# Editing a nanobody against an Activator of Hsp90 ATPase-like protein

The target is an Activator of Hsp90 ATPase-like protein from Gillisia, possibly a single domain of it: MKVLKFSTEINATREKVWEVLWDEESYKKWIKPFSNGDLKTISDWKEGASITFMDSKGNGMQSKINKMSPPETMVFQHLKEIKNGEVQPSTPETKKWEGALESYNLTEKNAITSLLVKMDTSKEHEDFFNESFPKALKIVKDLAEEN

The starting binder is a nanobody: QVQLQESGGGLVQAGGSLRLSCAASERTSSIRAMGWFRQGPGKEREFAAAIYQSRNFTYYADSVKGRFTISRDNDKNTVYLQMNSLKPDDTAVYYCAARVSKEPGDPLDPSVYDYWGQGTQVTVSS

This is the structural model for those sequences.
Amino acid sequence: MKVLKFSTEINATREKVWEVLWDEESYKKWIKPFSNGDLKTISDWKEGASITFMDSKGNGMQSKINKMSPPETMVFQHLKEIKNGEVQPSTPETKKWEGALESYNLTEKNAITSLLVKMDTSKEHEDFFNESFPKALKIVKDLAEEN
Amino acid sequence: QVQLQESGGGLVQAGGSLRLSCAASERTSSIRAMGWFRQGPGKEREFAAAIYQSRNFTYYADSVKGRFTISRDNDKNTVYLQMNSLKPDDTAVYYCAARVSKEPGDPLDPSVYDYWGQGTQVTVSS
Repeated sequence: MKVLKFSTEINATREKVWEVLWDEESYKKWIKPFSNGDLKTISDWKEGASITFMDSKGNGMQSKINKMSPPETMVFQHLKEIKNGEVQPSTPETKKWEGALESYNLTEKNAITSLLVKMDTSKEHEDFFNESFPKALKIVKDLAEEN
Repeated sequence: QVQLQESGGGLVQAGGSLRLSCAASERTSSIRAMGWFRQGPGKEREFAAAIYQSRNFTYYADSVKGRFTISRDNDKNTVYLQMNSLKPDDTAVYYCAARVSKEPGDPLDPSVYDYWGQGTQVTVSS
């Protein structure tokens, strides 16, 4: 797997950016480039807890919240594919990305928040994330900079 | 309308502990976050701690981090502030606040909170 990196500078506090990222209302807005807003989450939202990302067709990902330190760091570890509401067994294809990390790191300096996203990505998904993440981060920035 | 009832304030010696409670009159998912602010003698009201009801996110002011713990009762609209290793500088009126707005906002900013309690006095003697 390869690590993709995406970053943006946001004129808002880390705490406001954290809320935009993870609060349900703003989350569904900024994830649109990945799923047209059709993705929901099922989780207790605690470090170590499972988190399921799933669309209305029952397709998605079973993952783990590997680290959660508001307002600094969120790390997901992606574990299994879900098809039609069912967690799928490992295959040679899924083993290429099983255990992939997706991290969001916020640092604040001079009232500006730097958001750094790192995504472990297989080669076949690089183009999708290289197109989608910049669009998503622009939405995060716009929402966080609104009054 | 949300009404907030604080309890648990009082007098304690430096190094001691107190636990504050705040009960919200509405048992509703409309409360997105609850927080504690404090106002010391001759000082401005300042942020102490906050917790999100649905996401379990917690935030702390630097001055209380590691000594204070905010938590909630999952079956009740009640938030607690466990205050350990208290110092004379922690002397203040502690206010509970609740936020119901769906607009993004800084949980450390008092202006994003819609409802406030009457406050409870905490006095830390040396």

The site centers on a helical stretch of the target, where the acidic E15, E19 and E24 lie alongside W18, V20 and W22. Nearby are target T13, D23, W45, M68, P70, P71 and E146. All three of the nanobody's binding loops, CDR1, CDR2 and CDR3, reach this surface. Residues are numbered sequentially along each chain, without an antibody numbering scheme.

Every structure and every effect on binding here is computed, and none is measured. Each variant makes one edit to the running best, initially the starting nanobody, and is compared with it.

## 1. D106L

What happens when leucine replaces an aspartate in CDR3?

Result: D106L is predicted to weaken binding greatly. Binder D106 hydrogen-bonds to target T13, though it also sits near the like charge of target E15. Leucine removes that repulsion, but its side chain cannot hydrogen-bond, and the variant has no reliable placement on the target. The aspartate's polar contact may be worth more than its charge costs.

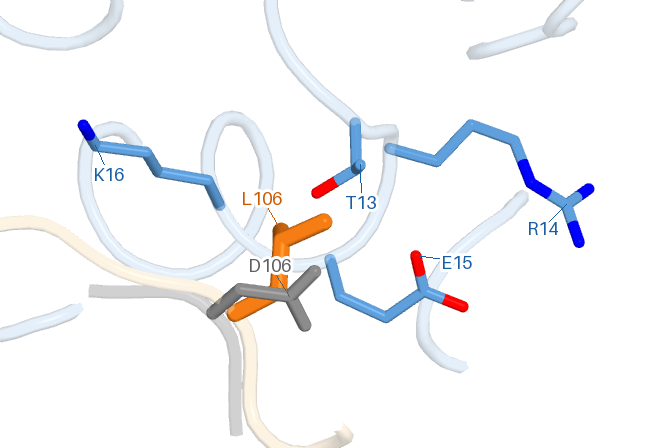
D106L overlaid on the earlier design's pose near target T13, E15 and K16, with the old side chain gray, the new one orange and target residues blue. The close-ups each come from a single predicted structure, whose polar contacts are dashed; the text counts only contacts that most of the models share.

## 2. D106H

How does histidine fare at the same position?

Result: Predicted affinity falls sharply with D106H. Histidine can form hydrogen bonds, but its ring is bulkier than aspartate and presents its polar atoms differently. No dependable pose emerges, so polarity alone seems insufficient beside target T13.

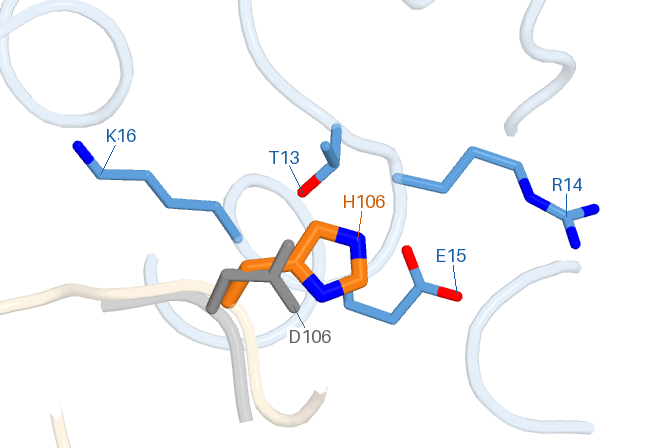
D106H overlaid on the earlier design's pose, with target T13, R14, E15 and K16.

## 3. L108F

What does an aromatic ring do in place of a CDR3 leucine?

Result: L108F is expected to hurt badly. Binder L108 rests against target E15, whose side chain offers a short hydrocarbon stretch below its charged tip. Phenylalanine may be too broad and rigid for that spot, though the uncertain pose leaves this unconfirmed.

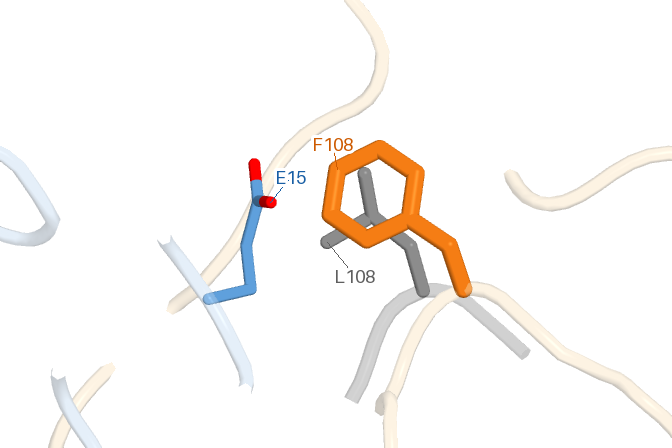
L108F beside target E15.

## 4. Y59S

Can serine stand in for a CDR2 tyrosine?

Result: The Y59S variant is predicted to bind more weakly. Binder Y59 lies against target E15, W18, P70 and P71, a largely nonpolar patch. Serine keeps a hydroxyl but gives up the ring that probably covers this surface, and the binder's position becomes uncertain.

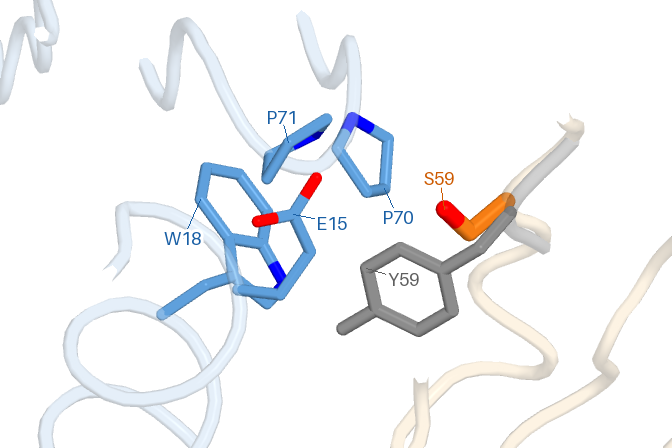
Y59S overlaid on the earlier design's pose, with target E15, W18, P70 and P71.

## 5. D106T

What about threonine at position 106?

Result: D106T is predicted to be very damaging. Threonine is small and polar, yet the complex cannot be modelled with confidence. Its hydroxyl may be a poor substitute for the carboxylate that bonds to target T13.

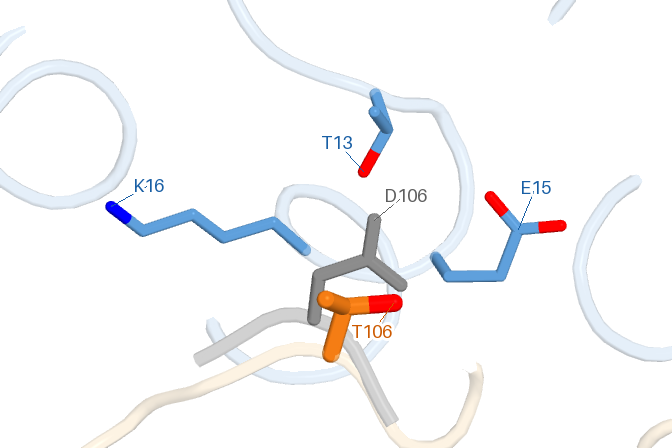
D106T near target T13, E15 and K16.

## 6. D106Y

And tyrosine?

Result: Predicted affinity drops steeply with D106Y, again without a trustworthy pose. Tyrosine's hydroxyl reaches far beyond where aspartate meets target T13. All four replacements remove the carboxylate, suggesting that this group matters for the hydrogen bond, the loop's shape or both.

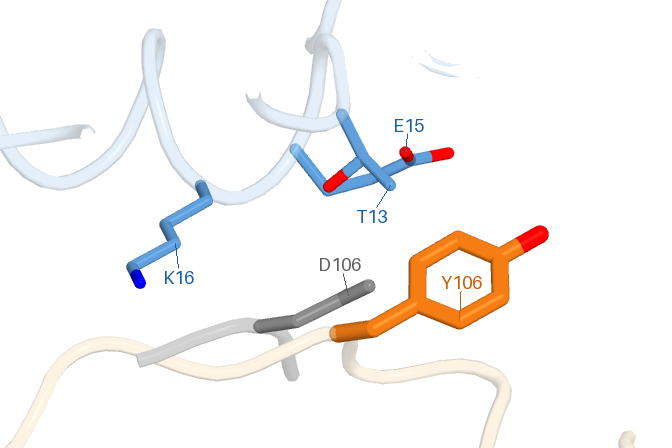
D106Y near target T13, E15 and K16.

## 7. R55D

What follows from reversing a charge in CDR2?

Result: R55D is expected to weaken binding severely. Binder R55 hydrogen-bonds to the backbone of target W22 and lies along target E24 and W45. Aspartate is much shorter and brings negative charge to an acidic neighborhood. Either could explain why no convincing binding arrangement is found.

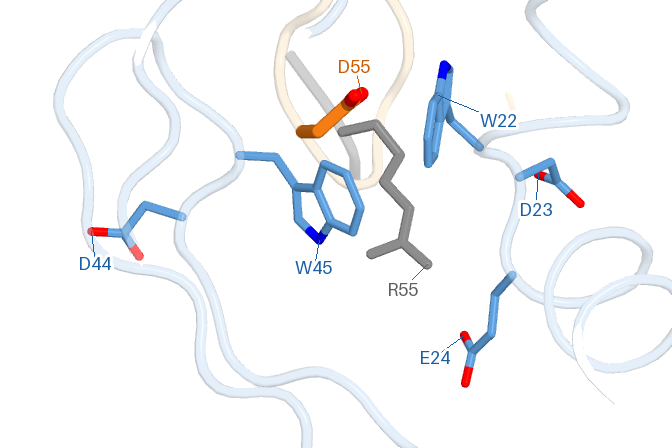
R55D overlaid on the earlier design's pose, with target W22, D23, E24, D44 and W45.

## 8. R55N

How does a neutral side chain do there?

Result: R55N is also predicted to hurt greatly. Asparagine adds no negative charge, yet the pose is still unreliable, so repulsion is unlikely to be the whole story. Both replacements lack arginine's positive charge and its reach toward target W22 and W45.

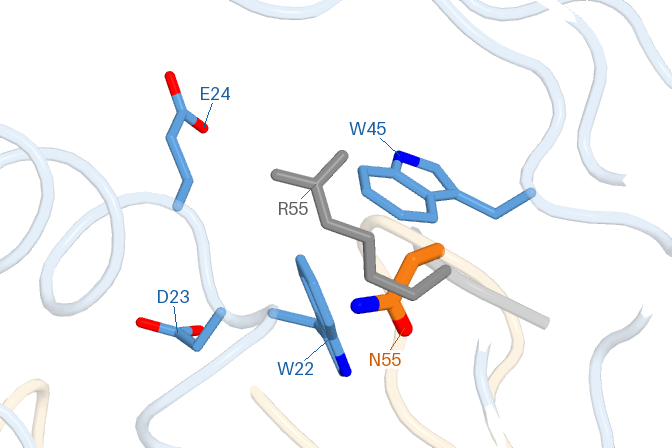
R55N among target W22, D23, E24 and W45.

## 9. A33T

What does threonine do in place of a CDR1 alanine?

Result: A33T is predicted to strengthen binding, and the variant becomes the running best. Neither residue makes a consistent contact with the target. The neighboring binder R32, already salt-bridged to target E19 and D23, now also packs against E19, while binder Y59 loses its contact with target W18. The branched threonine may help indirectly by adjusting how the loops sit.

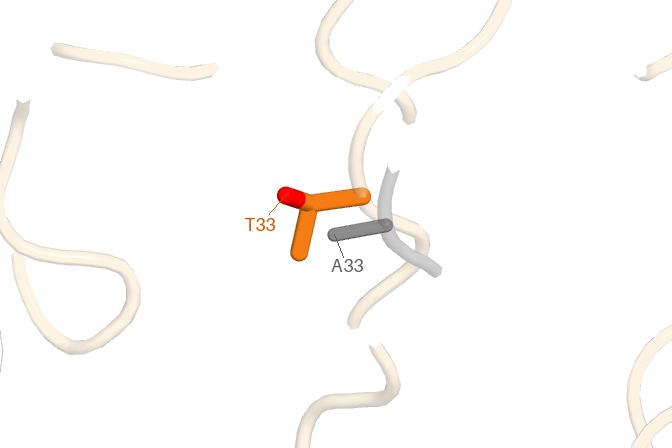
A33T, with no target residue close enough to be drawn.

## 10. Y59N

How does asparagine compare with tyrosine at position 59?

Result: Y59N is predicted to bind far more weakly than the running best, which now carries T33. There, binder Y59 rests on target E15; with asparagine, no credible pose remains. Like serine, a small polar amide seems a poor replacement for a broad ring.

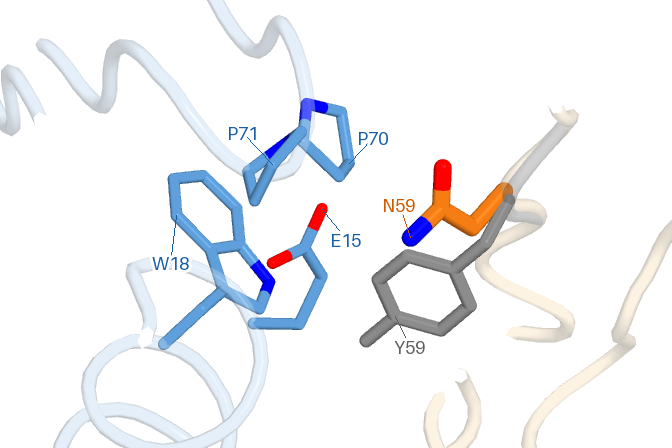
Y59N overlaid on the earlier design's pose, with target E15, W18, P70 and P71.

## 11. Y59F

And phenylalanine at that position?

Result: Predicted affinity rises with Y59F, which joins A33T in the running best. The ring keeps its contact with target E15 and again covers target W18, P70 and P71. Together with the serine and asparagine variants, this suggests that the ring does the work. Dropping the hydroxyl may let it settle more easily against tryptophan and proline.

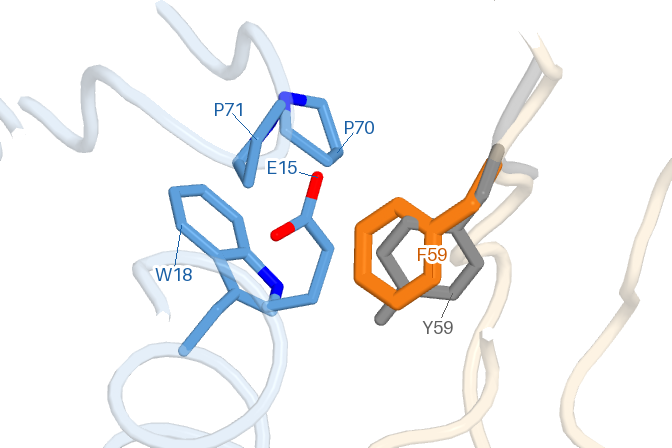
Y59F with target E15, W18, P70 and P71.

## 12. R99F

What happens when a CDR3 arginine becomes aromatic?

Result: R99F is expected to hurt binding. Binder R99 forms a salt bridge with target E19, whereas phenylalanine makes no lasting contact. The hydrogen bond from the backbone of binder G105 to E19 disappears too. The arginine probably both balances the glutamate's charge and helps hold CDR3 against it.

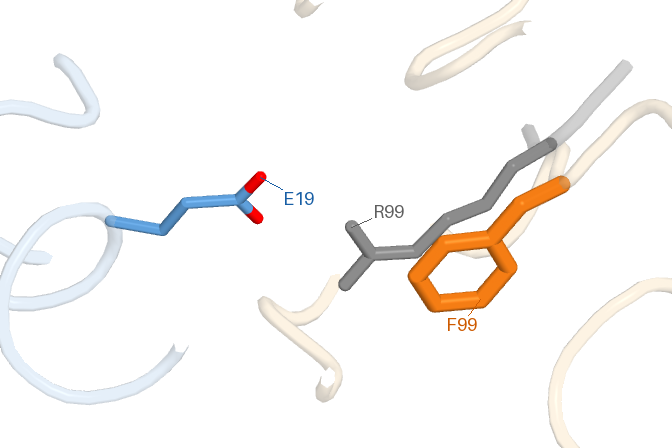
R99F near target E19.

## 13. G105A

What does adding a methyl group to a CDR3 glycine do?

Result: G105A is predicted to be advantageous and is carried forward. Alanine keeps glycine's backbone hydrogen bond to target E19 and adds no new contact, so the contacts don't explain the gain. One possibility is that alanine, being less flexible, steadies the loop in its bound shape.

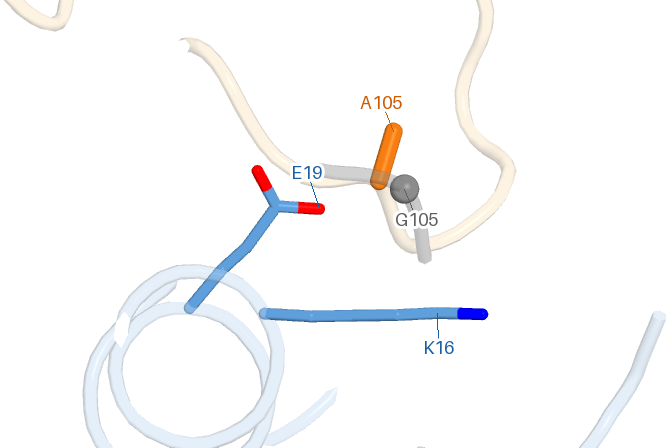
G105A with target K16 and E19.

## 14. Y52L

Can leucine take the place of tyrosine at position 52 in CDR2?

Result: Y52L is predicted to be tolerated, with about the same affinity, and the running best keeps Y52. Leucine still packs against target E19 but loses tyrosine's hydrogen bond to it. Binder R32 stops packing on E19, while binder P104 now touches E19 and binder S54 touches target D23. These gains may offset the losses.

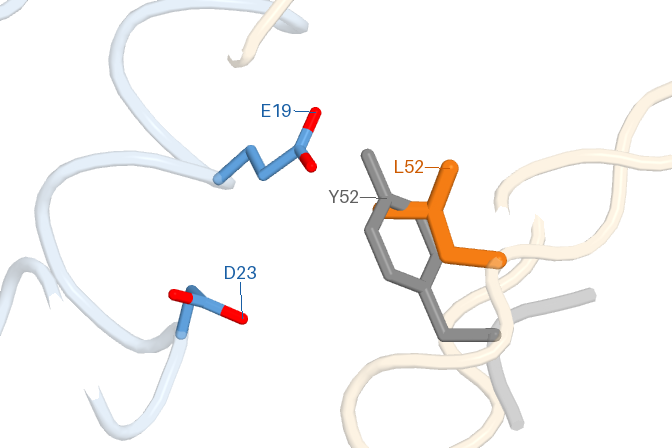
Y52L with target E19 and D23.

## 15. Q53S

What comes of shortening the glutamine next door?

Result: Q53S is predicted to weaken binding. Neither side chain touches the target consistently, and no other contact changes, so the interface offers no explanation. Glutamine might support the shape of CDR2.

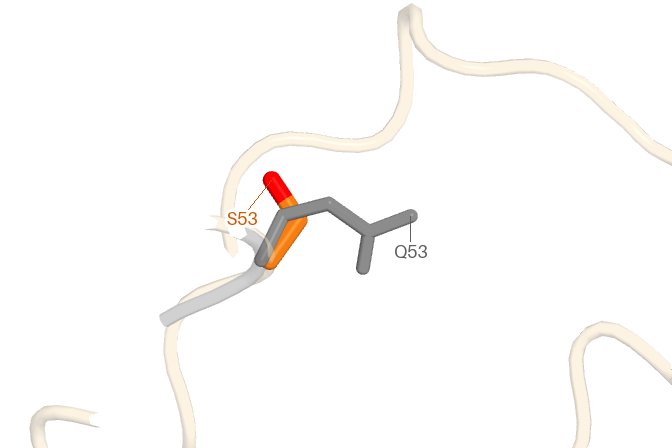
Q53S, with no target residue near enough to be drawn.

## 16. P107H

How does histidine fare in place of a CDR3 proline?

Result: Predicted affinity falls with P107H. Histidine packs against target E15, as proline does, but its surroundings shift. Binder P104 picks up target K16 and E19, while binder R32 loses its packing on E19 and binder F59 loses its contact with E15. Proline's rigid ring may keep CDR3 in a shape that suits the other loops.

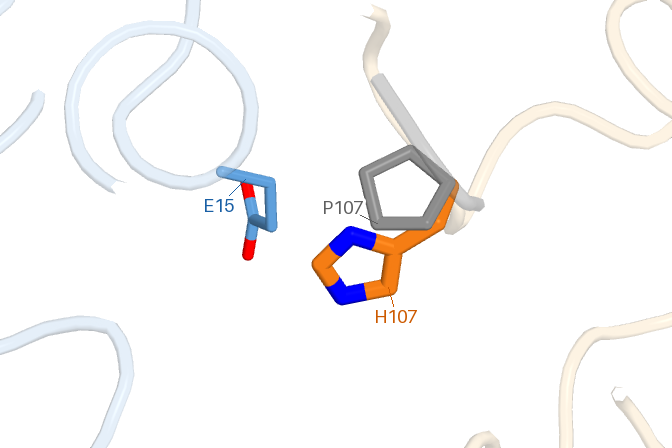
P107H beside target E15.

## 17. A105P

What does proline do at position 105?

Result: A105P is predicted to be highly damaging, so A105 stays. Alanine's backbone hydrogen-bonds to target E19, whereas proline only grazes K16 and E19. Binder R32 loses its packing on E19 and its salt bridges to target E19 and D23. Binder K65 now pairs with target E72 and approaches the like-charged target R14, suggesting that the nanobody has shifted. A likely cause is that proline lacks the backbone NH that both glycine and alanine can donate.

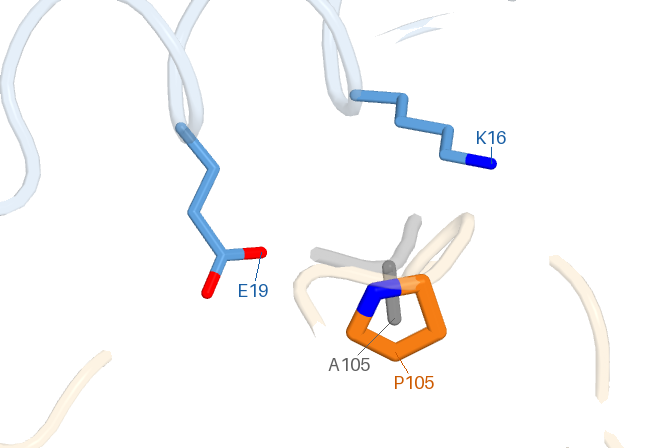
A105P with target K16 and E19.

## The best design

The overall best carries A33T, Y59F and G105A: QVQLQESGGGLVQAGGSLRLSCAASERTSSIRTMGWFRQGPGKEREFAAAIYQSRNFTFYADSVKGRFTISRDNDKNTVYLQMNSLKPDDTAVYYCAARVSKEPADPLDPSVYDYWGQGTQVTVSS

It is predicted to bind far more tightly than the starting nanobody, with a confidently modelled interface. Each retained edit is a small chemical change, and the original salt bridges and hydrogen bonds all remain.

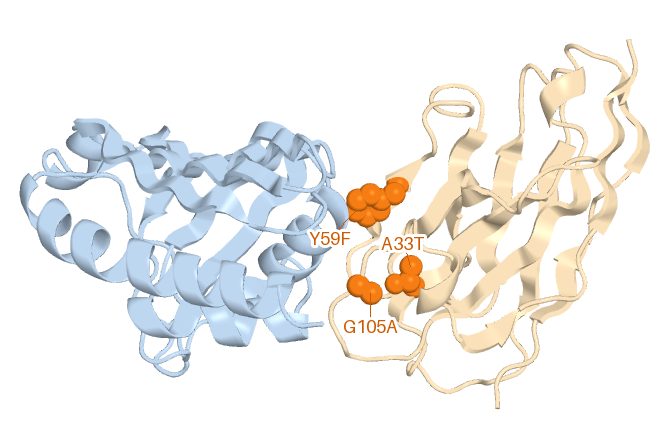
The whole final complex, with the target pale blue, the binder pale orange and the side chains that differ from the start shown as orange spheres.

## What this target wants from a binder

The predictions favor surrounding target E19 with positive charges and hydrogen-bond donors. Binder R32 and R99 supply the salt bridges, with R32 also reaching target D23. Position 105 appears to need a backbone NH, and alanine is preferred to glycine. Position 52 is more forgiving, accepting tyrosine or leucine.

On the nonpolar surface, the predictions favor aromatic rings. Binder F59 covers target E15, W18, P70 and P71, and binder F57, never edited, lies against target W18, W22, W45 and M68. Beside it, position 55 prefers the long, positive arginine to short acidic or neutral side chains.

Around target T13 and E15, the favored binder residues are D106, P107 and L108, despite the aspartate's nearby like charge. Positions without direct contacts count too: threonine is preferred to alanine at 33, and glutamine to serine at 53.

The predictions argue against removing the arginines at 55 or 99, putting small polar residues at 59 or proline at 105, swapping P107 for histidine, enlarging L108 to phenylalanine, or trading away the carboxylate of D106.